# Mutating an antibody Fv against a Weiservirinae minor tail protein

The target was a minor tail protein from Weiservirinae.

Target sequence: MAYSKTYRTIVPVEPGTDFDLLLWLTRESFERRAEGDALRIVEFEHRTVSPDDLPPKAAKQLGRPLTDFEWFEFTGVARRA

Starting Fv, with each chain numbered sequentially: VH: EVQLQQSGAELVRPGSSVKISCKGSGYTFTKYKMNWVKQRPGQGLEWIGQINPSNGITNYNGKFKGKATLTADKSSSTAYMQLSSLTSEDSAVYFCASYYETREGVDDFWGQGTSVTVSS VL: DIVLTQSPASLTVSLGQRATISCRASESLDFIDVYQMHWYQQKPGQPPKLLIYRDDRLQSGIPARFSGSGSRTDFTLTINPVEADDVATYYCQQAFFIGSTFGGGTKLEIK

Co-folded model of the target and the binder:
């Protein structure tokens, strides 16, 4: 009986961002959510995302052009601990 | 000890500009962003914007674009906010605040506030 | 645009009772899933003081009677039990790497 859950977030990144800290905080957040679900993170990955693939409302929510940022999607797969 | 020391109170006329300062000490000034927050008398907190002192990159609340200009001088560990075209709506206390995020937690530091009074 | 709506705007409780303060974002930033909500206490003439960071983590030096809960768009600050020193205004703050916003505030009084 395999139960799994996937956590996903997309983050705008600008010059000067401490990317190693961002990775750590994102993984820690996924681990905390997984622990609350009685699961543990078994995969953690990130990739770049084209601004063209973001929801149209993203620019309105940020109040800036999406091209001002480099975009990363983080994915965490959690399975039963 | 971390301190954010802000410049003194300002009494200014409508239509003028004011520049207030926030000097950081006791931490690495360029490592974390400096934020600015407005609070009118008896009112809540409003985020104005932030600056990364290491590279000068700013992000503004859209309400304050054209009103506030943020700069930083890393050699003196001082951040500045200039408010332009002042009106009575700009009368408020202005705080600087620095977030200090680490893997162990979050520290944030607040200046004492600078009162700006715009009087016709 | 993200708006944080705090409720109630004003709250009166007896000493030793529970105070519950809500903060709701007008729109979820689903593409920023590591959304961080902070809670601040402010007394007159003072800058805000951080109580809770990253949704539910207690800041160093803050009594354990303060707690945070919630996720994404709906967040709660709980003070239990309320003590006399807790008379203040409380703000939620939504923080991102690139920006921030505050809730409208909740004034806590003791009857």
């Amino acid at each position: 009986m395999a139960y799994s859950k996937t956590y996903r977030t997309i983050v705008p990144v600008e010059p000067g961002t401490d990317f190693d800290l961002l990775l750590w905080l994102t993984r820690e957040s996924f681990e905390r959510r997984a622990e609350g679900d009685a699961l543990r993170i078994v995969e953690f990955e990130h990739r770049t995302v084209s601004p063209d693939d973001l929801p149209p409302k993203a620019a309105k929510q940020l109040g800036r052009p999406l091209t001002d940022f480099e975009w990363f999607e983080f994915t965490g797969v959690a399975r039963r601990a | 000890e971390v301190q954010l020391q802000q410049s003194g109170a300002e009494l200014v006329r409508p239509g003028s500009s004011v520049k207030i300062s926030c000097k950081g000490s006791g931490y690495t000034f360029t490592k974390y962003k400096m934020n600015w927050v407005k609070q009118r008398p008896g009112q809540g907190l409003e985020w104005i914007g932030q600056i990364n002192p290491s590279n000068g990159i700013t992000n503004y609340n859209g309400k304050f674009k054209g009103k506030a200009t943020l700069t930083a001088d890393k050699s003196s560990s001082t951040a500045y906010m200039q408010l332009s075209s002042l009106t009575s709506e700009d009368s408020a206390v202005y705080f600087c605040a620095s977030y200090y995020e680490t893997r162990e937690g979050v520290d944030d530091f607040w200046g004492q506030g600078t009162s700006v009074t715009v009087s016709s | 645009d993200i708006v944080l709506t705090q409720s109630p705007a004003s709250l009166t409780v007896s000493l030793g009772q529970r105070a519950t303060i809500s903060c709701r974002a007008s729109e979820s930033l689903d593409f920023i899933d590591v959304y961080q909500m902070h809670w601040y206490q402010q007394k007159p003439g003072q800058p805000p003081k951080l109580l809770i960071y990253r949704d539910d983590r207690l800041q160093s030096g803050i009594p354990a009677r303060f707690s945070g809960s919630g996720s994404r768009t709906d967040f709660t600050l709980t003070i239990n039990p309320v003590e006399a020193d807790d008379v203040a205004t409380y703000y939620c703050q939504q923080a991102f790497f690139i920006g921030s916003t505050f809730g409208g505030g909740t004034k806590l009084e003791i009857k």

All structures and effects on binding described here, however plausible, were computed rather than measured.

## 1. Light V34T and R57E

The light mutations V34T and R57E left the design about level with the starting baseline by the score, and were not kept. Light Glu57 replaced a salt bridge to target Glu28 with one to target Arg32, relieving a close approach of positive charges. Light Thr34, more polar than valine, lost the packing against target Thr26. A gain may have offset a loss, or both changes may have mattered little.

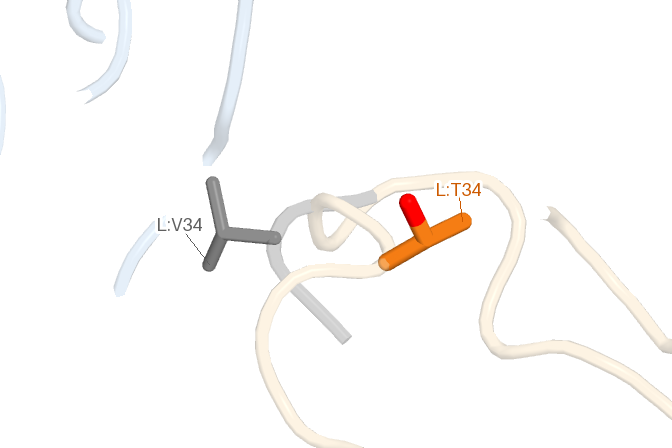
Light V34T, with the old binder overlaid on the new pose: old side chain gray, new orange, and no target residue (blue in other close-ups) near enough to draw. These views use one predicted model apiece and draw its polar contacts as dashes; the text follows the consensus of the predictions, so the two can differ.

## 2. Heavy R103K and light G99L

Heavy R103K with light G99L was superior by the score and became the baseline. Heavy Lys103 lay against target Trp24, as arginine had. Light Gly99 had made no lasting contact, whereas leucine reached Gln61 and Leu62 in a target loop. This added nonpolar packing was the likelier source of the gain, although the mutations were not tested separately.

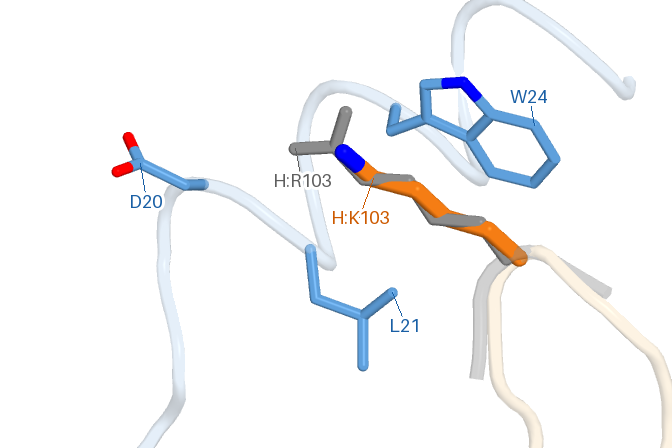
Heavy R103K beside target Asp20, Leu21 and Trp24.

## 3. Heavy Y100F and light R54H

Combining heavy Y100F and light R54H made no clear difference, so the baseline stood. Without its hydroxyl, heavy residue 100 lost a glancing contact with target Leu21. Light Arg54 had formed a salt bridge to target Glu28 and a hydrogen bond to Ser29; the shorter histidine instead made a backbone hydrogen bond to target Arg32. The arginine's polar contacts thus appeared replaceable.

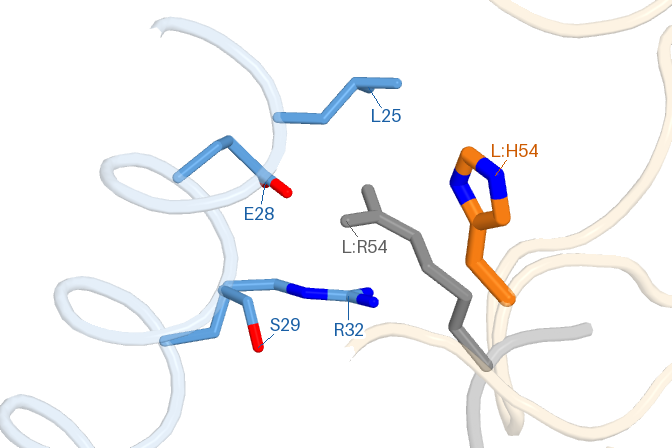
Light R54H with target Leu25, Glu28, Ser29 and Arg32.

## 4. Heavy N52F and light D56W

The variant carrying heavy N52F and light D56W was inferior by the score and was discarded. Heavy residue 52 remained peripheral, grazing target Glu14 instead of Pro15. Light Trp56 rested against target Arg32 but could not reproduce the aspartate's salt bridge. Losing that charge pair plausibly hurt, though the added bulk at heavy 52 could have contributed.

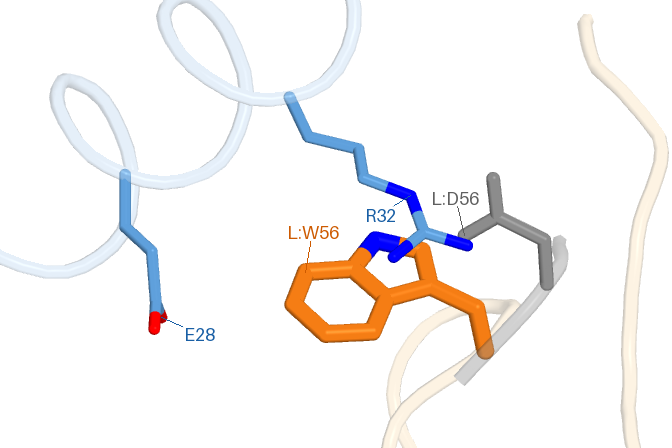
Light D56W near target Glu28 and Arg32.

## 5. Light I32F, F96K and F97L

Together, light I32F, F96K and F97L scored on a par with the baseline and were not adopted. Light Phe32 packed against target Ile10, Pro12 and Trp71, where isoleucine had only skimmed the target strand. Light Leu97 gave up Pro12 and Trp71 for target Gln61, and light residue 96 made no stable contact in either form. Aromatic coverage of one patch seemed simply to have passed from CDR-L3 to CDR-L1.

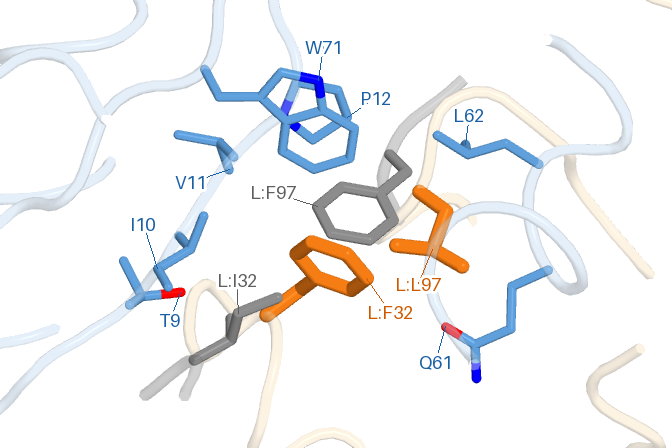
Light I32F and F97L, with the old binder overlaid on the new pose, near target Ile10, Pro12, Gln61 and Trp71.

## 6. Heavy Y100F and light L29Y

Heavy Y100F, now paired with light L29Y, left the score essentially unchanged, and neither was retained. Heavy Phe100 again lost touch with target Leu21. Light Tyr29 settled against target Gln61, which leucine had merely brushed, but the extra packing brought no evident benefit.

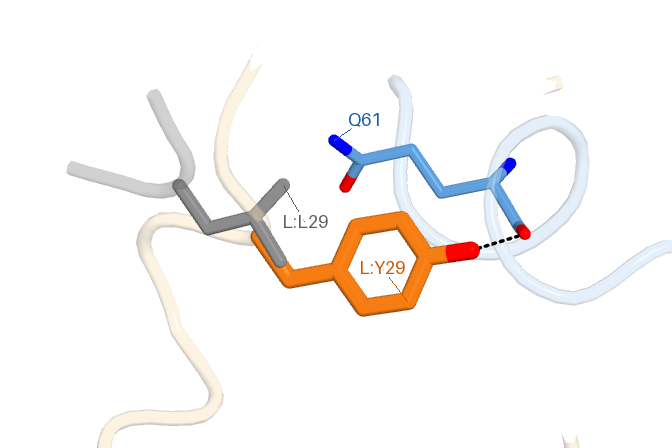
Light L29Y beside target Gln61, with the old binder overlaid on the new pose.

## 7. Heavy K103R and light I32T

The reversion heavy K103R, together with light I32T, proved superior by the score, and both entered the baseline. Heavy residue 103 stayed on target Trp24. Light Ile32 had sat loosely beside target Arg8, Thr9 and Ile10; threonine both packed against Thr9 and hydrogen-bonded to it. A small hydroxyl-bearing side chain probably suited this polar spot better, although a contribution from the restored arginine could not be excluded.

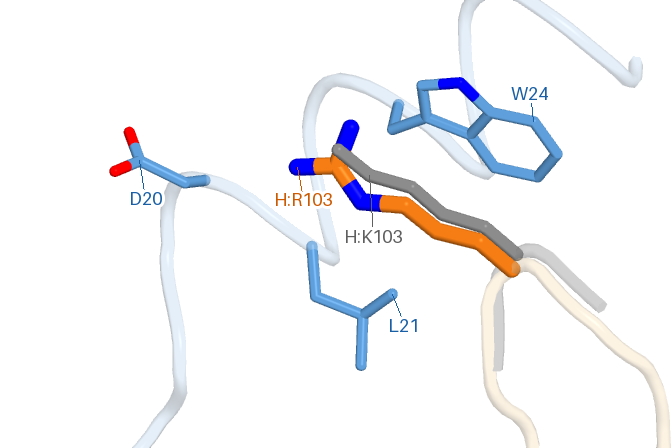
Heavy K103R beside target Asp20, Leu21 and Trp24.

## 8. Heavy R103P and light T32G

Heavy R103P plus light T32G gave an inferior score, and the baseline held. Heavy Pro103 still touched target Trp24. Light Gly32 exchanged the contacts with target Thr9 for a main-chain hydrogen bond to Ile10, while neighbouring light Asp33 lost its hold on target Tyr7 and Arg8. Glycine may have loosened the loop's alignment with the strand, and proline may have strained CDR-H3.

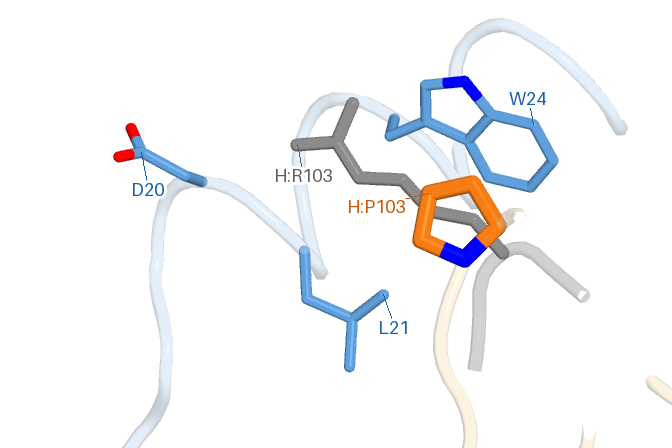
Heavy R103P with target Asp20, Leu21 and Trp24.

## 9. Heavy I57Q and light F96Q

With heavy I57Q and light F96Q, the design roughly matched the baseline and did not replace it. Heavy Gln57 traded isoleucine's packing on target Pro15 for marginal contacts with Glu14, Pro15 and Arg64. Light residue 96 had no steady partner before or after. The looser contact with the target proline was apparently tolerable in this combination.

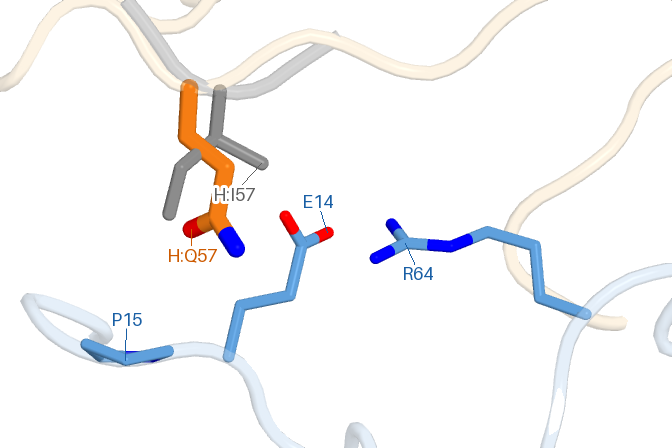
Heavy I57Q near target Glu14, Pro15 and Arg64.

## 10. Heavy I57Q, light R57S and F96T

Heavy I57Q accompanied by light R57S and F96T was inferior by the score and was dropped. Heavy Gln57 again lost the packing on target Pro15, and light Thr96 remained disengaged. Light Ser57 hydrogen-bonded to target Arg32, but forfeited arginine's packing there and its salt bridge to target Glu28. Comparison with round 9 pointed tentatively to the serine. Since glutamate had been tolerated in round 1, light 57 may have needed a salt bridge to this helix, from a side chain of either charge.

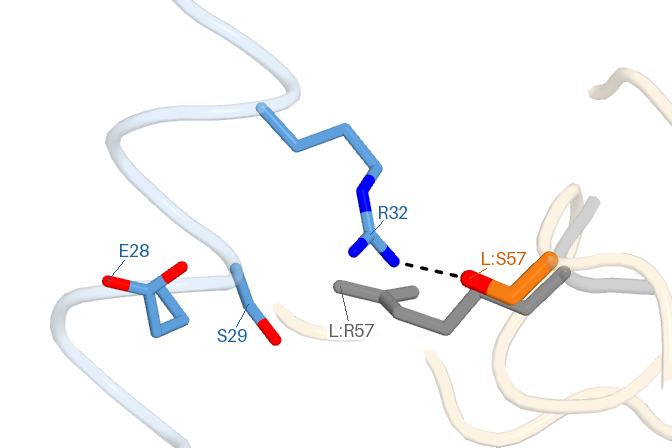
Light R57S with target Glu28, Ser29 and Arg32.

## 11. Heavy N59S, light F97P and L99W

An inferior score followed heavy N59S with light F97P and L99W, so none was kept. Heavy Ser59 preserved the hydrogen bond to target Arg64 but lost that to Glu14. Light Phe97 had covered target Ile10, Pro12, Ala58 and Gln61; proline retained only Pro12. Light Trp99 scarcely met target Gln61, where leucine had fitted against both Gln61 and Leu62, suggesting that the indole was too large. Any of these losses could have mattered.

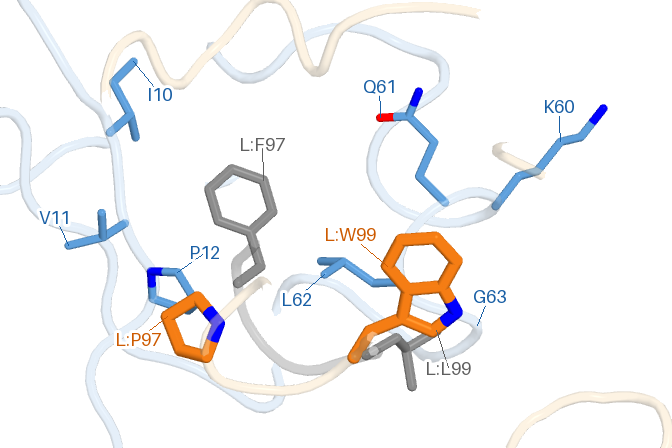
Light F97P and L99W among target Ile10, Pro12, Gln61 and Leu62.

## 12. Heavy I57S and light Y35P

By the score, heavy I57S with light Y35P was inferior, and the baseline remained. Heavy Ser57 no longer packed against target Pro15, and nearby heavy Asn59 lost its hydrogen bond to target Glu14. Light Pro35 only grazed target Arg33, against which tyrosine had rested, and light Asp33 left target Tyr7. Both mutations removed packing surface, and proline may also have distorted CDR-L1.

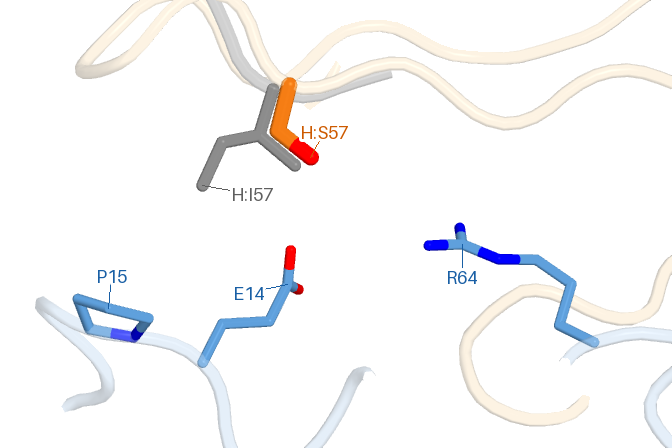
Heavy I57S near target Glu14, Pro15 and Arg64.

## 13. Heavy Y100F, light I98V and L99I

Heavy Y100F with light I98V and L99I was comparable to the baseline and was not carried forward. Heavy Phe100 lost the packing on target Leu21. The smaller light Val98 kept target Leu62 and Phe69 but released Pro12 and Glu14, while light Ile99 kept target Gln61 and Leu62 and added Gly63. This patch seemed to accept modest changes among branched aliphatic side chains.

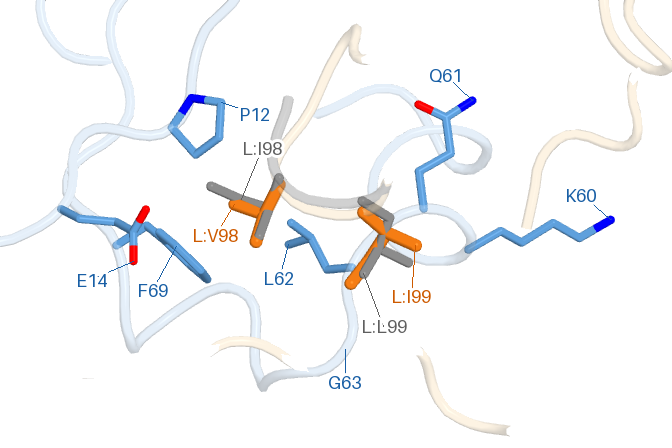
Light I98V and L99I with target Pro12, Glu14, Gln61, Leu62, Gly63 and Phe69.

## 14. Heavy N55L and light D56P

Heavy N55L and light D56P produced a design far inferior by the score, which was set aside. Heavy Leu55 packed more fully against target Pro15 than asparagine had. Light Pro56, however, lost both the salt bridge and the packing with target Arg32. Elsewhere, light Asp33 lost its bridge to target Arg33, and light Phe97 and Leu99 came away from target Gln61. As in round 4, removing light Asp56 was the suspected cost, perhaps compounded by proline's backbone constraint.

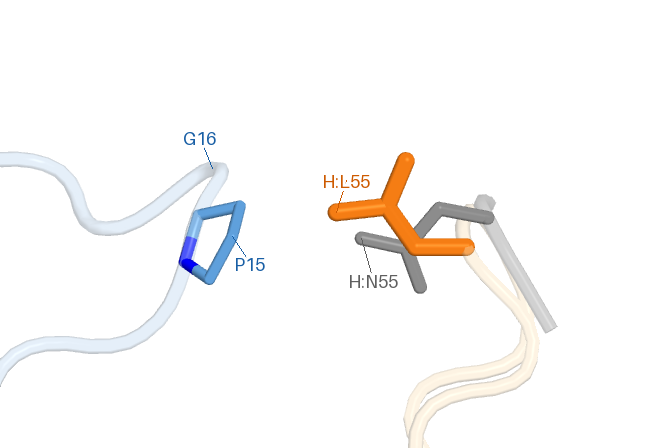
Heavy N55L beside target Pro15 and Gly16.

## 15. Light V34I, Q36Y and F97P

Light V34I, Q36Y and F97P were jointly superior by the score and formed the new baseline. Light Ile34 retained valine's contacts with target Thr9, Ser29 and Phe30 and also reached Thr26, plausibly filling more space between strand and helix. Light Pro97 kept target Pro12 and Gln61, exchanging Ile10 and Ala58 for Leu62, while light Phe31 gained packing and a main-chain hydrogen bond with target Ile10. Light residue 36 had no steady contact to explain any effect. F97P had also appeared in the inferior variant of round 11, so its own contribution remained uncertain.

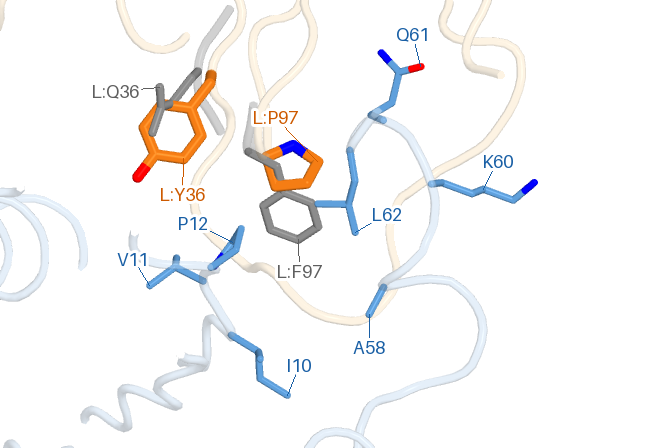
Light F97P and Q36Y with target Ile10, Pro12, Ala58, Gln61 and Leu62.

## 16. Light T32I, I34V and L99G

Restoring three starting residues through light T32I, I34V and L99G made the design far inferior by the score, and the baseline was retained. Light Ile32 lost the hydrogen bond to target Thr9, and light Val34 withdrew from target Thr26 and Ser29. Light Gly99 surrendered the packing on target Gln61, Leu62 and Gly63, along with a main-chain hydrogen bond to Gln61. The result supported the collective importance of these positions without ranking them.

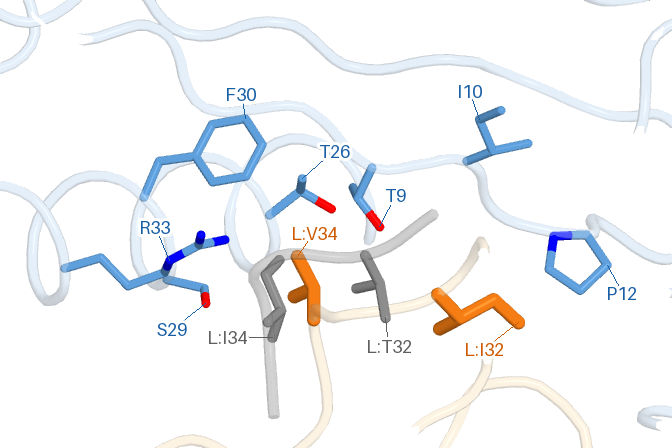
Light I34V and T32I among target Thr9, Ile10, Thr26, Ser29 and Phe30.

## 17. Light L29I and D33E

Light L29I with D33E was inferior by the score and was not adopted. Light Glu33 gained a salt bridge to target Arg33 but lost aspartate's side-chain hydrogen bond to the backbone of target Arg8. Light residue 29 stayed marginal, yet its neighbours Glu27 and Ser28 lost their bonds to target Lys57. The longer acid may have fitted the strand poorly, or the β-branched isoleucine may have shifted the loop.

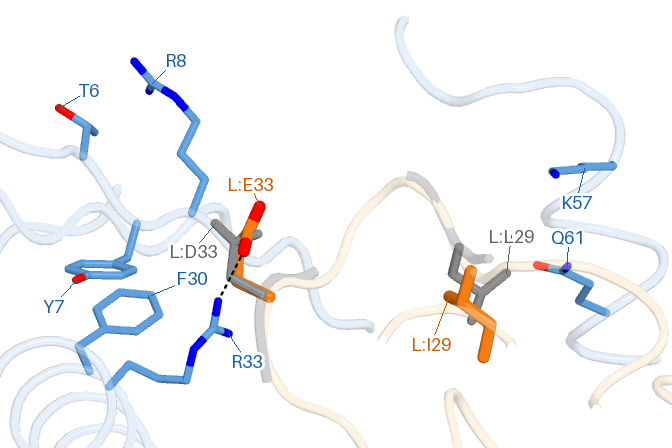
Light D33E and L29I with target Tyr7, Arg8, Arg33, Lys57 and Gln61.

## The resulting design and the target's preferences

The best design was that of round 15, far superior to the start by the score and with a confidently predicted interface. It carried light I32T, V34I, Q36Y, F97P and G99L, with the original heavy chain.

Final sequence: VH: EVQLQQSGAELVRPGSSVKISCKGSGYTFTKYKMNWVKQRPGQGLEWIGQINPSNGITNYNGKFKGKATLTADKSSSTAYMQLSSLTSEDSAVYFCASYYETREGVDDFWGQGTSVTVSS VL: DIVLTQSPASLTVSLGQRATISCRASESLDFTDIYYMHWYQQKPGQPPKLLIYRDDRLQSGIPARFSGSGSRTDFTLTINPVEADDVATYYCQQAFPILSTFGGGTKLEIK

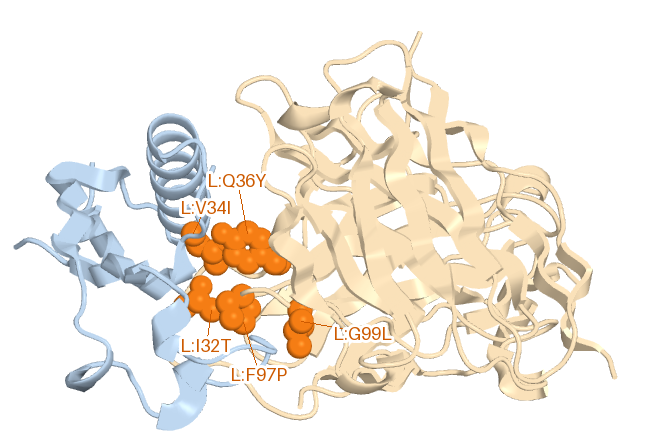
The whole final complex, with the target pale blue, the binder pale orange and side chains that differ from the start as orange spheres.

The predictions favored a binder whose light chain held three target surfaces. Along the strand from target Tyr7 to Ile10, they favored light Phe31 and Asp33 pairing with the backbone, a small hydrogen-bonding threonine at light 32, and isoleucine at light 34 reaching across to the helix. At target Pro12 and the loop around Gln61 and Leu62, they favored medium-sized aliphatic side chains at light 98 and 99, with proline accommodated at 97. At target Glu28 and Arg32, they favored aspartate at light 56 and a charged residue at light 57.

The heavy chain completed the modelled site. Its Lys33 and Asn59 supplied polar partners for target Glu14, while its Ile57 and Arg103 lay against target Pro15 and Trp24, respectively.

Because mutations were always combined, the cautions remained inferences. The predictions argued against glycine or tryptophan at light 99, glycine or isoleucine at light 32, lengthening light Asp33, and removing the charge at light 56 or 57. Proline at light 35, light 56 or heavy 103 likewise appeared only in inferior designs.